# Fitting a nanobody to a cupin surface of mixed chemistry

This site places aromatic and aliphatic side chains close to acidic and basic ones, mostly on β-strands. A binder has to cover the nonpolar surface without stripping water from charged groups and leaving them unpaired. The target is an (S)-ureidoglycine aminohydrolase cupin domain-containing protein, and the binder is a nanobody (VHH). All structures and binding outcomes here are computed, and none has been measured.

Target sequence: MKVQKLAQPASIKSLEDWGSVAGVPGTDAIQLSGLQTVIPGKEDIDSGIFACTAGSYRRGVKQAEIMHFLEGIGSFTPDGEATLTFKPGDTFFFAANTQGTWVMDTPMRKLYVIFDATAES

Starting nanobody: QGQLVESGGGLVQPGGSLRLSCADAGDFFYNLFYAWYRQAPGKERELVARITGSGRATYADFVKGRFTISRDNAKSTLYLQMNSLKPEDTAMYYCARSPPSHPDFLYWGQGTRVTVSA

The two are predicted to dock like this:
Amino acid sequence: MKVQKLAQPASIKSLEDWGSVAGVPGTDAIQLSGLQTVIPGKEDIDSGIFACTAGSYRRGVKQAEIMHFLEGIGSFTPDGEATLTFKPGDTFFFAANTQGTWVMDTPMRKLYVIFDATAES
Amino acid sequence: QGQLVESGGGLVQPGGSLRLSCADAGDFFYNLFYAWYRQAPGKERELVARITGSGRATYADFVKGRFTISRDNAKSTLYLQMNSLKPEDTAMYYCARSPPSHPDFLYWGQGTRVTVSA
Repeated sequence: MKVQKLAQPASIKSLEDWGSVAGVPGTDAIQLSGLQTVIPGKEDIDSGIFACTAGSYRRGVKQAEIMHFLEGIGSFTPDGEATLTFKPGDTFFFAANTQGTWVMDTPMRKLYVIFDATAES
Repeated sequence: QGQLVESGGGLVQPGGSLRLSCADAGDFFYNLFYAWYRQAPGKERELVARITGSGRATYADFVKGRFTISRDNAKSTLYLQMNSLKPEDTAMYYCARSPPSHPDFLYWGQGTRVTVSA
């Protein structure tokens, strides 16, 4: 199969349970859910739908990432940089090795693509 | 509880085979990523293979073609079939899990030792 359609990703009801991660100290754990997509021949690309509960946690991805927000309001603060807010329709482009802290003011849902990018000198 | 228990390691000659197993103490793990990592003496822990909840597997370049990761949902068990073993494969092997999209959030067990020597 060369083309996979993900119809109406904001409306999909049957997301898989992806467990939880610890929130920042003193806060509740963040519950994760989603649905993975597979690109044949590029199985090391991690893509799909990610959703989570409101809260705050440290980003856990070393690879580059593109994400498009479908639902939710919040922010990301890269370590040592100014806070970036998000709302539905926004897109973030993460360089490899970007560390920082998420704050989800509401539950969030996004399309995401995590991939290896060649470092630029 | 979410304790991962590895087994199946041992001493094997070059060219031999071993099958590693990992039991998750939970009831069911269909929706979680699982991985095998290894750590040789004096080296950093490195990814060997990863499998998603949907069964999609990826391998580090150095082991692709010789090792096969799989899961048996009925037994709640993750496997690593290791064939054509080399002395360079000598390491402590760890089962690990993470959710999709967050590969750095790893929980892993105590490991099982694999020794490949003549």

Numbering runs sequentially along each chain and follows no antibody scheme. Substitutions are always in the binder, and each design is compared with the parent sequence, meaning the best one so far.

## CDR3 and its central contacts

In the starting model, CDR3 supplies most of the interface through binder P99, P100, S101, H102, D104 and F105. Binder N31, L32 and F33 contribute from CDR1, and R56 from CDR2.

What does P100G + F105V do to CDR3?

Result: Predicted affinity is lower. In the parent sequence, P100 rests against target W18 and Q36, while F105 covers target V21, Y57 and G60. The variant cannot be placed reliably. A looser backbone and a smaller nonpolar side chain could both contribute, but their effects cannot be separated.

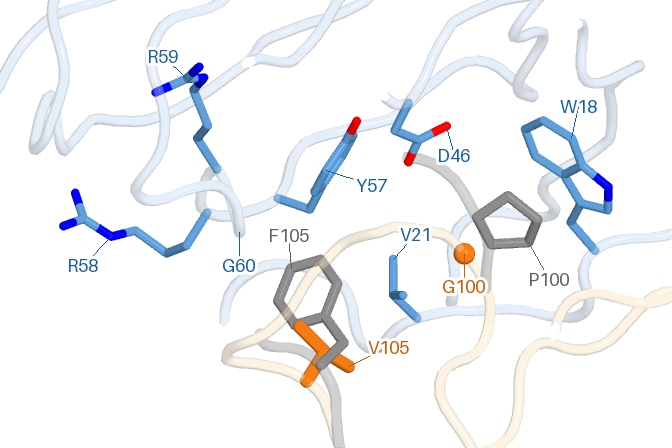
P100G + F105V is overlaid on the parent pose near target W18, V21, Y57 and G60, with old side chains gray, new ones orange and target residues blue. Each close-up shows one of several predicted models, with close polar atoms joined by dashes; the text counts only contacts that most of the models share.

What happens when F105W enlarges the aromatic ring?

Result: This design is expected to be a weaker binder. No dependable binding geometry emerges. The space beside target V21, Y57 and G60 may suit a phenyl ring better than the larger indole.

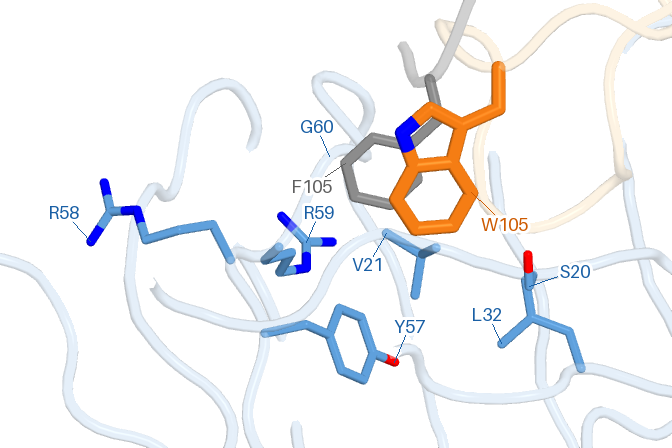
F105W is shown with target V21, L32, Y57 and G60.

How does S101Y + D104E affect the loop?

Result: Predicted binding is about the same, and neither substitution is kept. Binder S101 lies against target F50 and Y112, with a backbone hydrogen bond to target D46. Tyrosine keeps these contacts, reaches target W18 and I114, and hydrogen-bonds to target R59, E65 and K110. Binder E104 trades the aspartate's hydrogen bonds to the backbone of target G60 and K62 for a salt bridge with R59 and contact with V61. The pose shifts, however, and binder N31, P99 and F105 lose contact with target E16, L32 and Y57, respectively. The gains and losses may cancel.

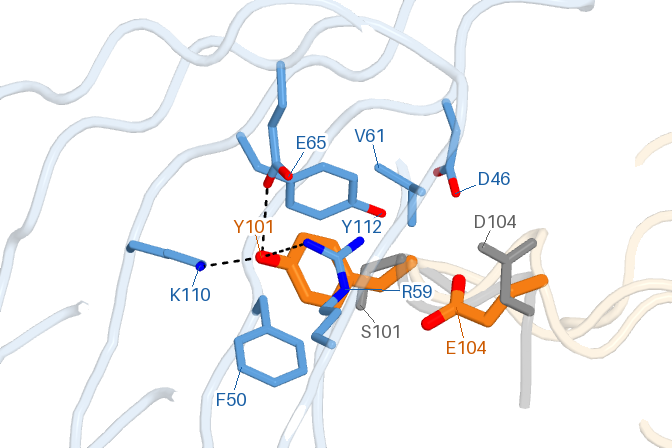
S101Y + D104E is shown with target F50, R59, V61, E65 and K110.

## The flanking loops and the ends of CDR3

What does N31D do in CDR1?

Result: It is expected to reduce affinity. Binder N31 sits against target E16, so aspartate would bring two negative charges together. Repulsion is plausible, though the variant's placement is too uncertain to confirm it.

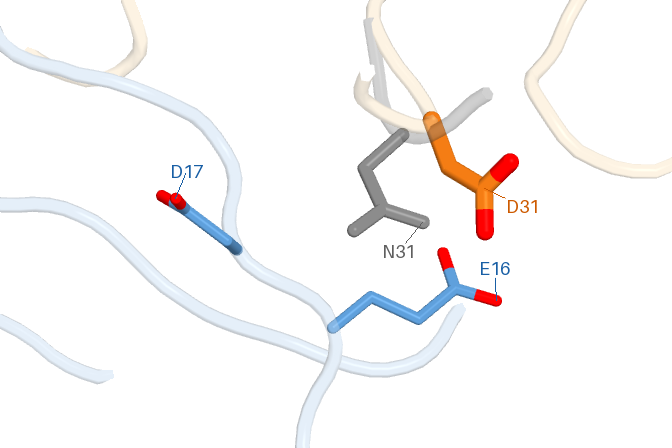
N31D is overlaid on the parent pose beside target E16 and D17.

How does CDR3 respond to P100Y?

Result: Predicted binding is weaker, with no trustworthy model of the complex. Proline restricts the backbone and offers a compact surface to target W18 and Q36. Tyrosine probably gives up both features.

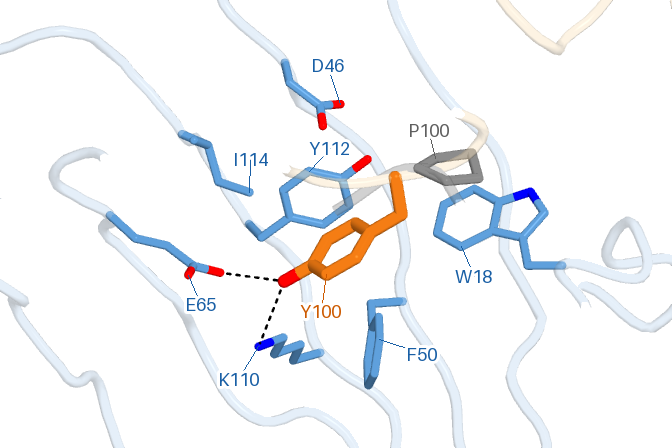
P100Y is shown with target W18, D46, F50 and Y112.

Does T58S in CDR2 make a difference?

Result: Predicted affinity is essentially unchanged, and threonine stays. Binder T58 only grazes target D44, and serine makes no lasting contact, so the missing methyl group seems to matter little.

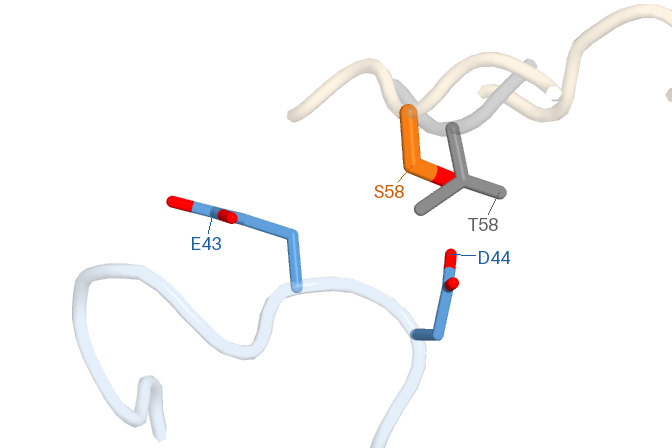
T58S is shown near target E43 and D44.

What follows when N31Y puts a ring in CDR1?

Result: The substitution is expected to hurt. The asparagine's contact with target E16 gives way to an uncertain pose. Since both aspartate and tyrosine fare worse, this position may prefer a small, neutral polar group.

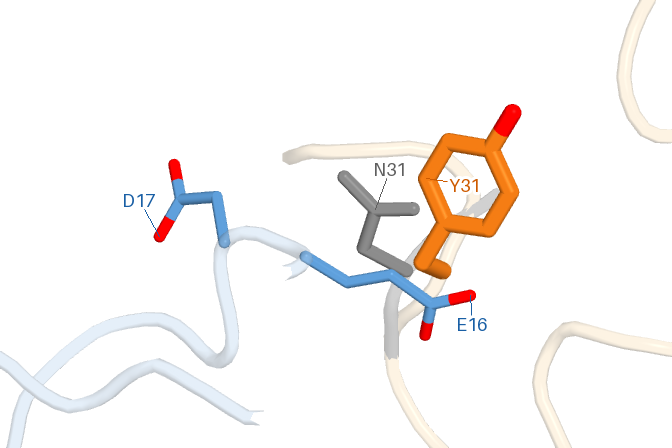
N31Y is overlaid on the parent pose next to target E16 and D17.

What is the effect of placing a charge in CDR3 with F105D?

Result: Predicted affinity is lower, and the binding mode is unresolved. A carboxylate would be costly to bury where phenylalanine meets target V21 and Y57, which may explain the decline.

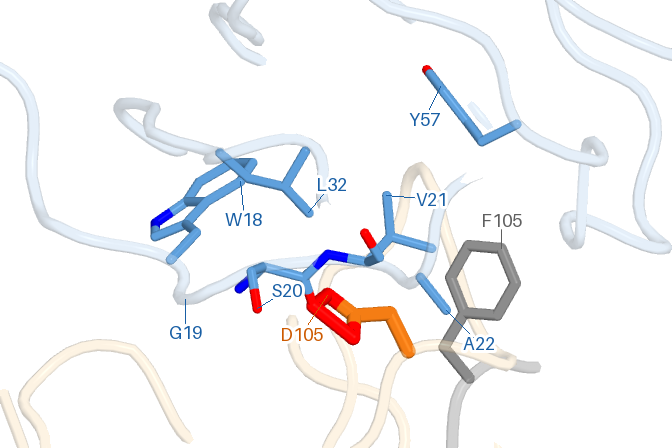
F105D is shown with target W18, V21, L32 and Y57.

How does the uncharged F105Q compare with the parent sequence?

Result: It too is expected to be a weaker binder, again without a reliable pose. Charge is therefore unlikely to be the whole explanation. A flexible amide probably covers target V21 and Y57 less well than a phenyl ring.

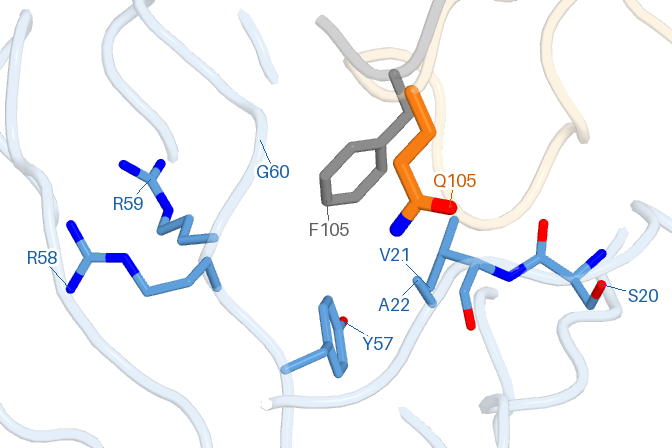
F105Q is overlaid on the parent pose near target V21, Y57 and G60.

## The acidic loop and the aromatic strands

What does R56Y do where CDR2 meets the target's acidic loop?

Result: Predicted affinity is much higher, and R56Y enters the parent sequence. Arginine lies against target E43 with no modelled salt bridge, whereas tyrosine contacts both E43 and D44. CDR3 also adjusts: binder P103 and D104 meet target V61, while D104 leaves target K62 and changes how it hydrogen-bonds to the G60 backbone. The ring may provide a broader, less flexible packing surface. A nearby acid does not automatically call for a basic partner.

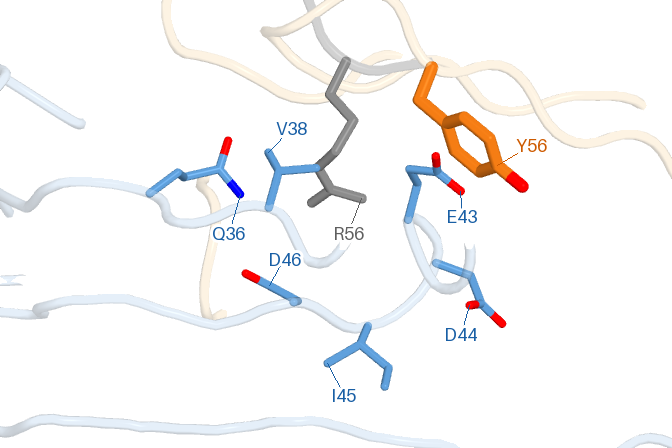
R56Y is shown with target Q36, V38, E43 and D44.

How does P100W fare in this new parent sequence?

Result: Predicted binding is far weaker. The proline's fit against target W18 and Q36 is replaced by no credible arrangement. As with tyrosine, lost backbone restraint is a possible cause, perhaps compounded by bulk.

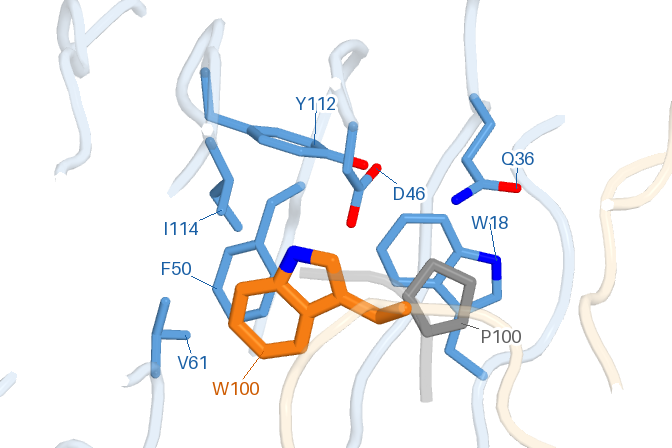
P100W is shown with target W18, Q36, D46 and F50.

What does H102L change in the middle of CDR3?

Result: It is expected to enhance affinity and is carried forward. Histidine contacts target F50 and Y57 and hydrogen-bonds to the latter. Leucine gives up that bond, keeps both aromatic neighbours and adds target V21 and L32. Fuller coverage of this nonpolar patch appears to outweigh the lost hydrogen bond.

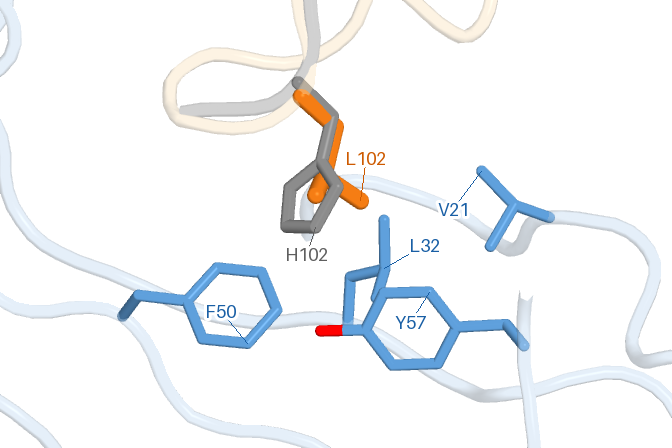
H102L is shown among target V21, L32, F50 and Y57.

## CDR1 and the strand around target W18

What comes of changing CDR1 and CDR3 together with F28R + F105A?

Result: Predicted affinity is about level, so the pair is not adopted. Binder F28 touches target G19, and arginine keeps this contact while adding a salt bridge to target D17. Binder L32 gains contact with target W18. Meanwhile, alanine loses the phenylalanine's hold on target Y57 and only brushes V21 and G60. Gains in CDR1 may offset that loss, or F105 may matter less in this parent sequence.

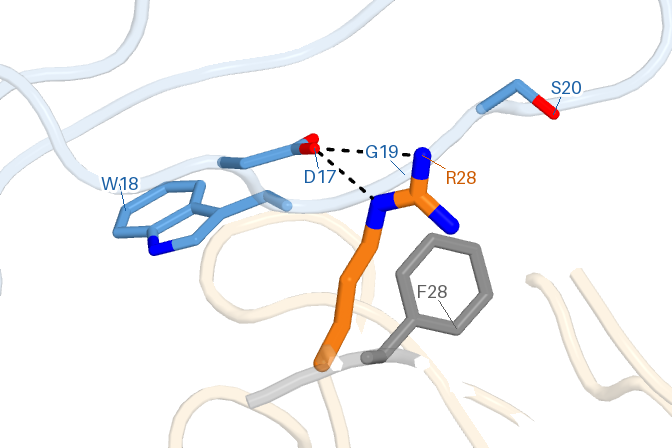
F28R is shown with target D17, W18, G19 and S20.

What does F28I + G53T do across CDR1 and CDR2?

Result: This design is expected to be a stronger binder, and both substitutions join R56Y and H102L in the parent sequence. Binder position 28 shifts its contact from target G19 to D17 and W18, and binder L32 also settles against W18. Threonine hydrogen-bonds to target Q36, where glycine had no stable contact. The packing, the new bond or both could be responsible, since neither substitution is tested alone.

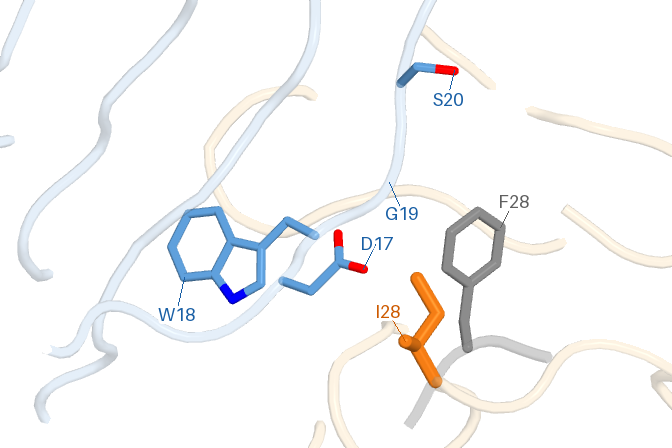
F28I is shown beside target D17, W18 and G19.

## CDR3 and the charged cluster

How does S101H + F105I affect the interface?

Result: Predicted binding is weaker. Histidine retains the serine's contacts and adds hydrogen bonds to target E65 and K110. Isoleucine touches target V21 and G60 but lacks the phenylalanine's contact with Y57, and binder P103 leaves target V61. Lost packing or the cost of burying polar groups may outweigh the new bonds, but neither substitution can be singled out.

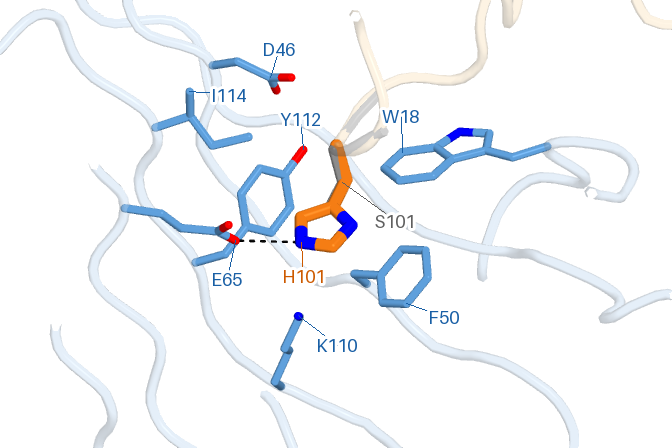
S101H is shown with target D46, F50, E65, K110 and Y112.

What does a positive charge do in S101K?

Result: Little change in affinity is predicted, and serine remains. Lysine preserves the contacts with target D46, F50 and Y112 and forms a salt bridge with target E65. It also approaches the positive charges of target R59 and K110, so attraction and repulsion may roughly balance.

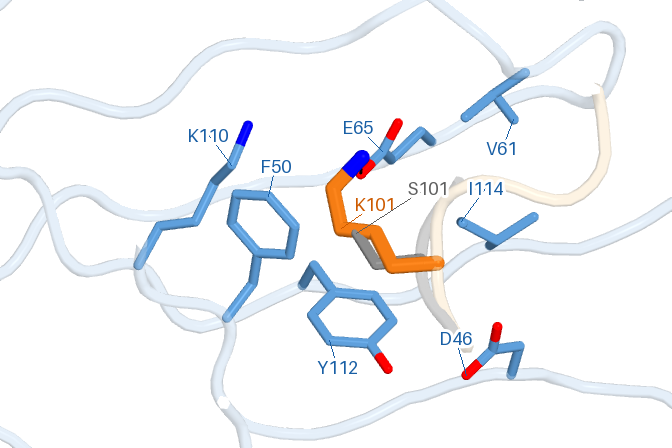
S101K is shown with target D46, E65, K110 and Y112.

What happens when L32M + L102I reshapes nonpolar side chains in CDR1 and CDR3?

Result: Predicted binding is comparable, and both leucines stay. Methionine meets target W18 just as binder L32 does. Isoleucine keeps target V21 and L32 but loses F50 and Y57, while binder D104 regains its hydrogen bond to the backbone of target K62. The contacts do not clearly explain why the lost packing costs so little.

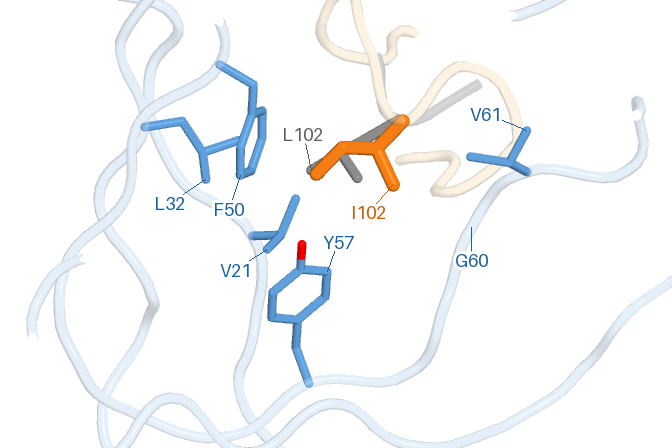
L102I is shown with target V21, L32, F50 and Y57.

What is the effect of a phenyl ring in S101F?

Result: Predicted affinity is much lower. Serine fits beside target F50 and Y112, but the variant has no well-defined pose. Tyrosine, histidine and lysine all find polar partners here, whereas phenylalanine might shield target E65 and K110 from water without bonding to them. This explanation is tentative, since tyrosine and histidine each come with a second substitution.

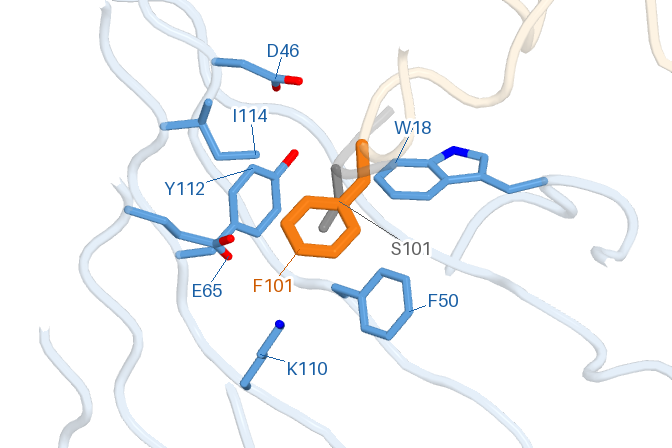
S101F is shown with target F50, E65, K110 and Y112.

How does the loop respond to a small side chain in P100A?

Result: The substitution is expected to reduce affinity sharply, and the complex cannot be modelled with confidence. Alanine is unlikely to crowd target W18 or Q36, so excess bulk cannot explain every loss at this position. Proline's ring shape and backbone restraint are the likelier common factors.

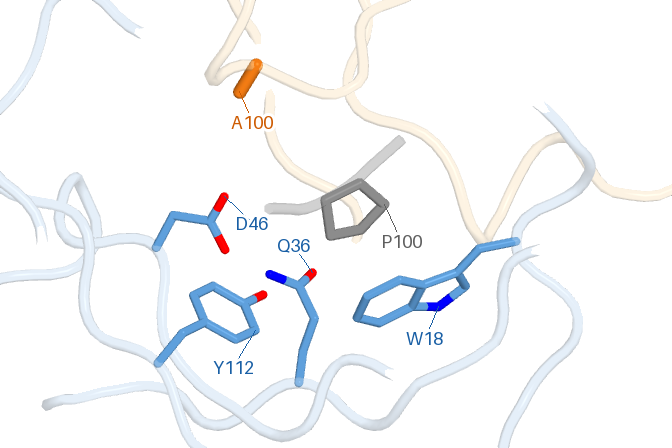
P100A is overlaid on the parent pose near target W18, Q36, D46 and Y112.

## The whole interface

The best design carries F28I + G53T + R56Y + H102L. Its predicted binding is far stronger than that of the starting nanobody, and its interface is modelled with confidence.

Final nanobody: QGQLVESGGGLVQPGGSLRLSCADAGDIFYNLFYAWYRQAPGKERELVARITTSGYATYADFVKGRFTISRDNAKSTLYLQMNSLKPEDTAMYYCARSPPSLPDFLYWGQGTRVTVSA

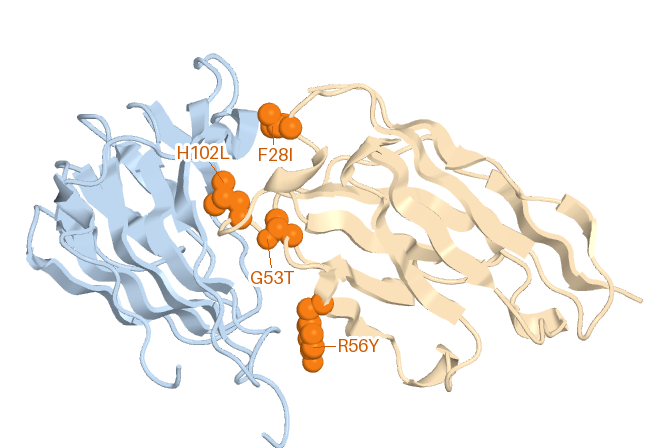
The final complex is shown with the target pale blue, the binder pale orange and the side chains of F28I + G53T + R56Y + H102L as orange spheres.

In CDR3, the predictions favor proline at binder position 100 against target W18 and Q36, and an aliphatic side chain such as leucine at 102 on the patch formed by target V21, L32, F50 and Y57. Phenylalanine is the best-supported choice at binder position 105, although alanine is tolerated alongside F28R. Serine suffices at 101, where longer polar side chains add bonds without a predicted net gain in the designs tried.

In the flanking loops, they favor tyrosine at binder position 56 against target E43 and D44, and a small neutral amide at 31 beside target E16. They also favor, as a pair, isoleucine at binder position 28 against target W18 and threonine at 53 bonded to target Q36.

The predictions argue against replacing binder P100, putting a purely nonpolar ring at 101, placing an acid or a bulky ring at 31, or making 105 polar or larger. Added salt bridges bring no overall predicted benefit in these designs, so close packing and a restrained CDR3 appear to be the better guides to this surface.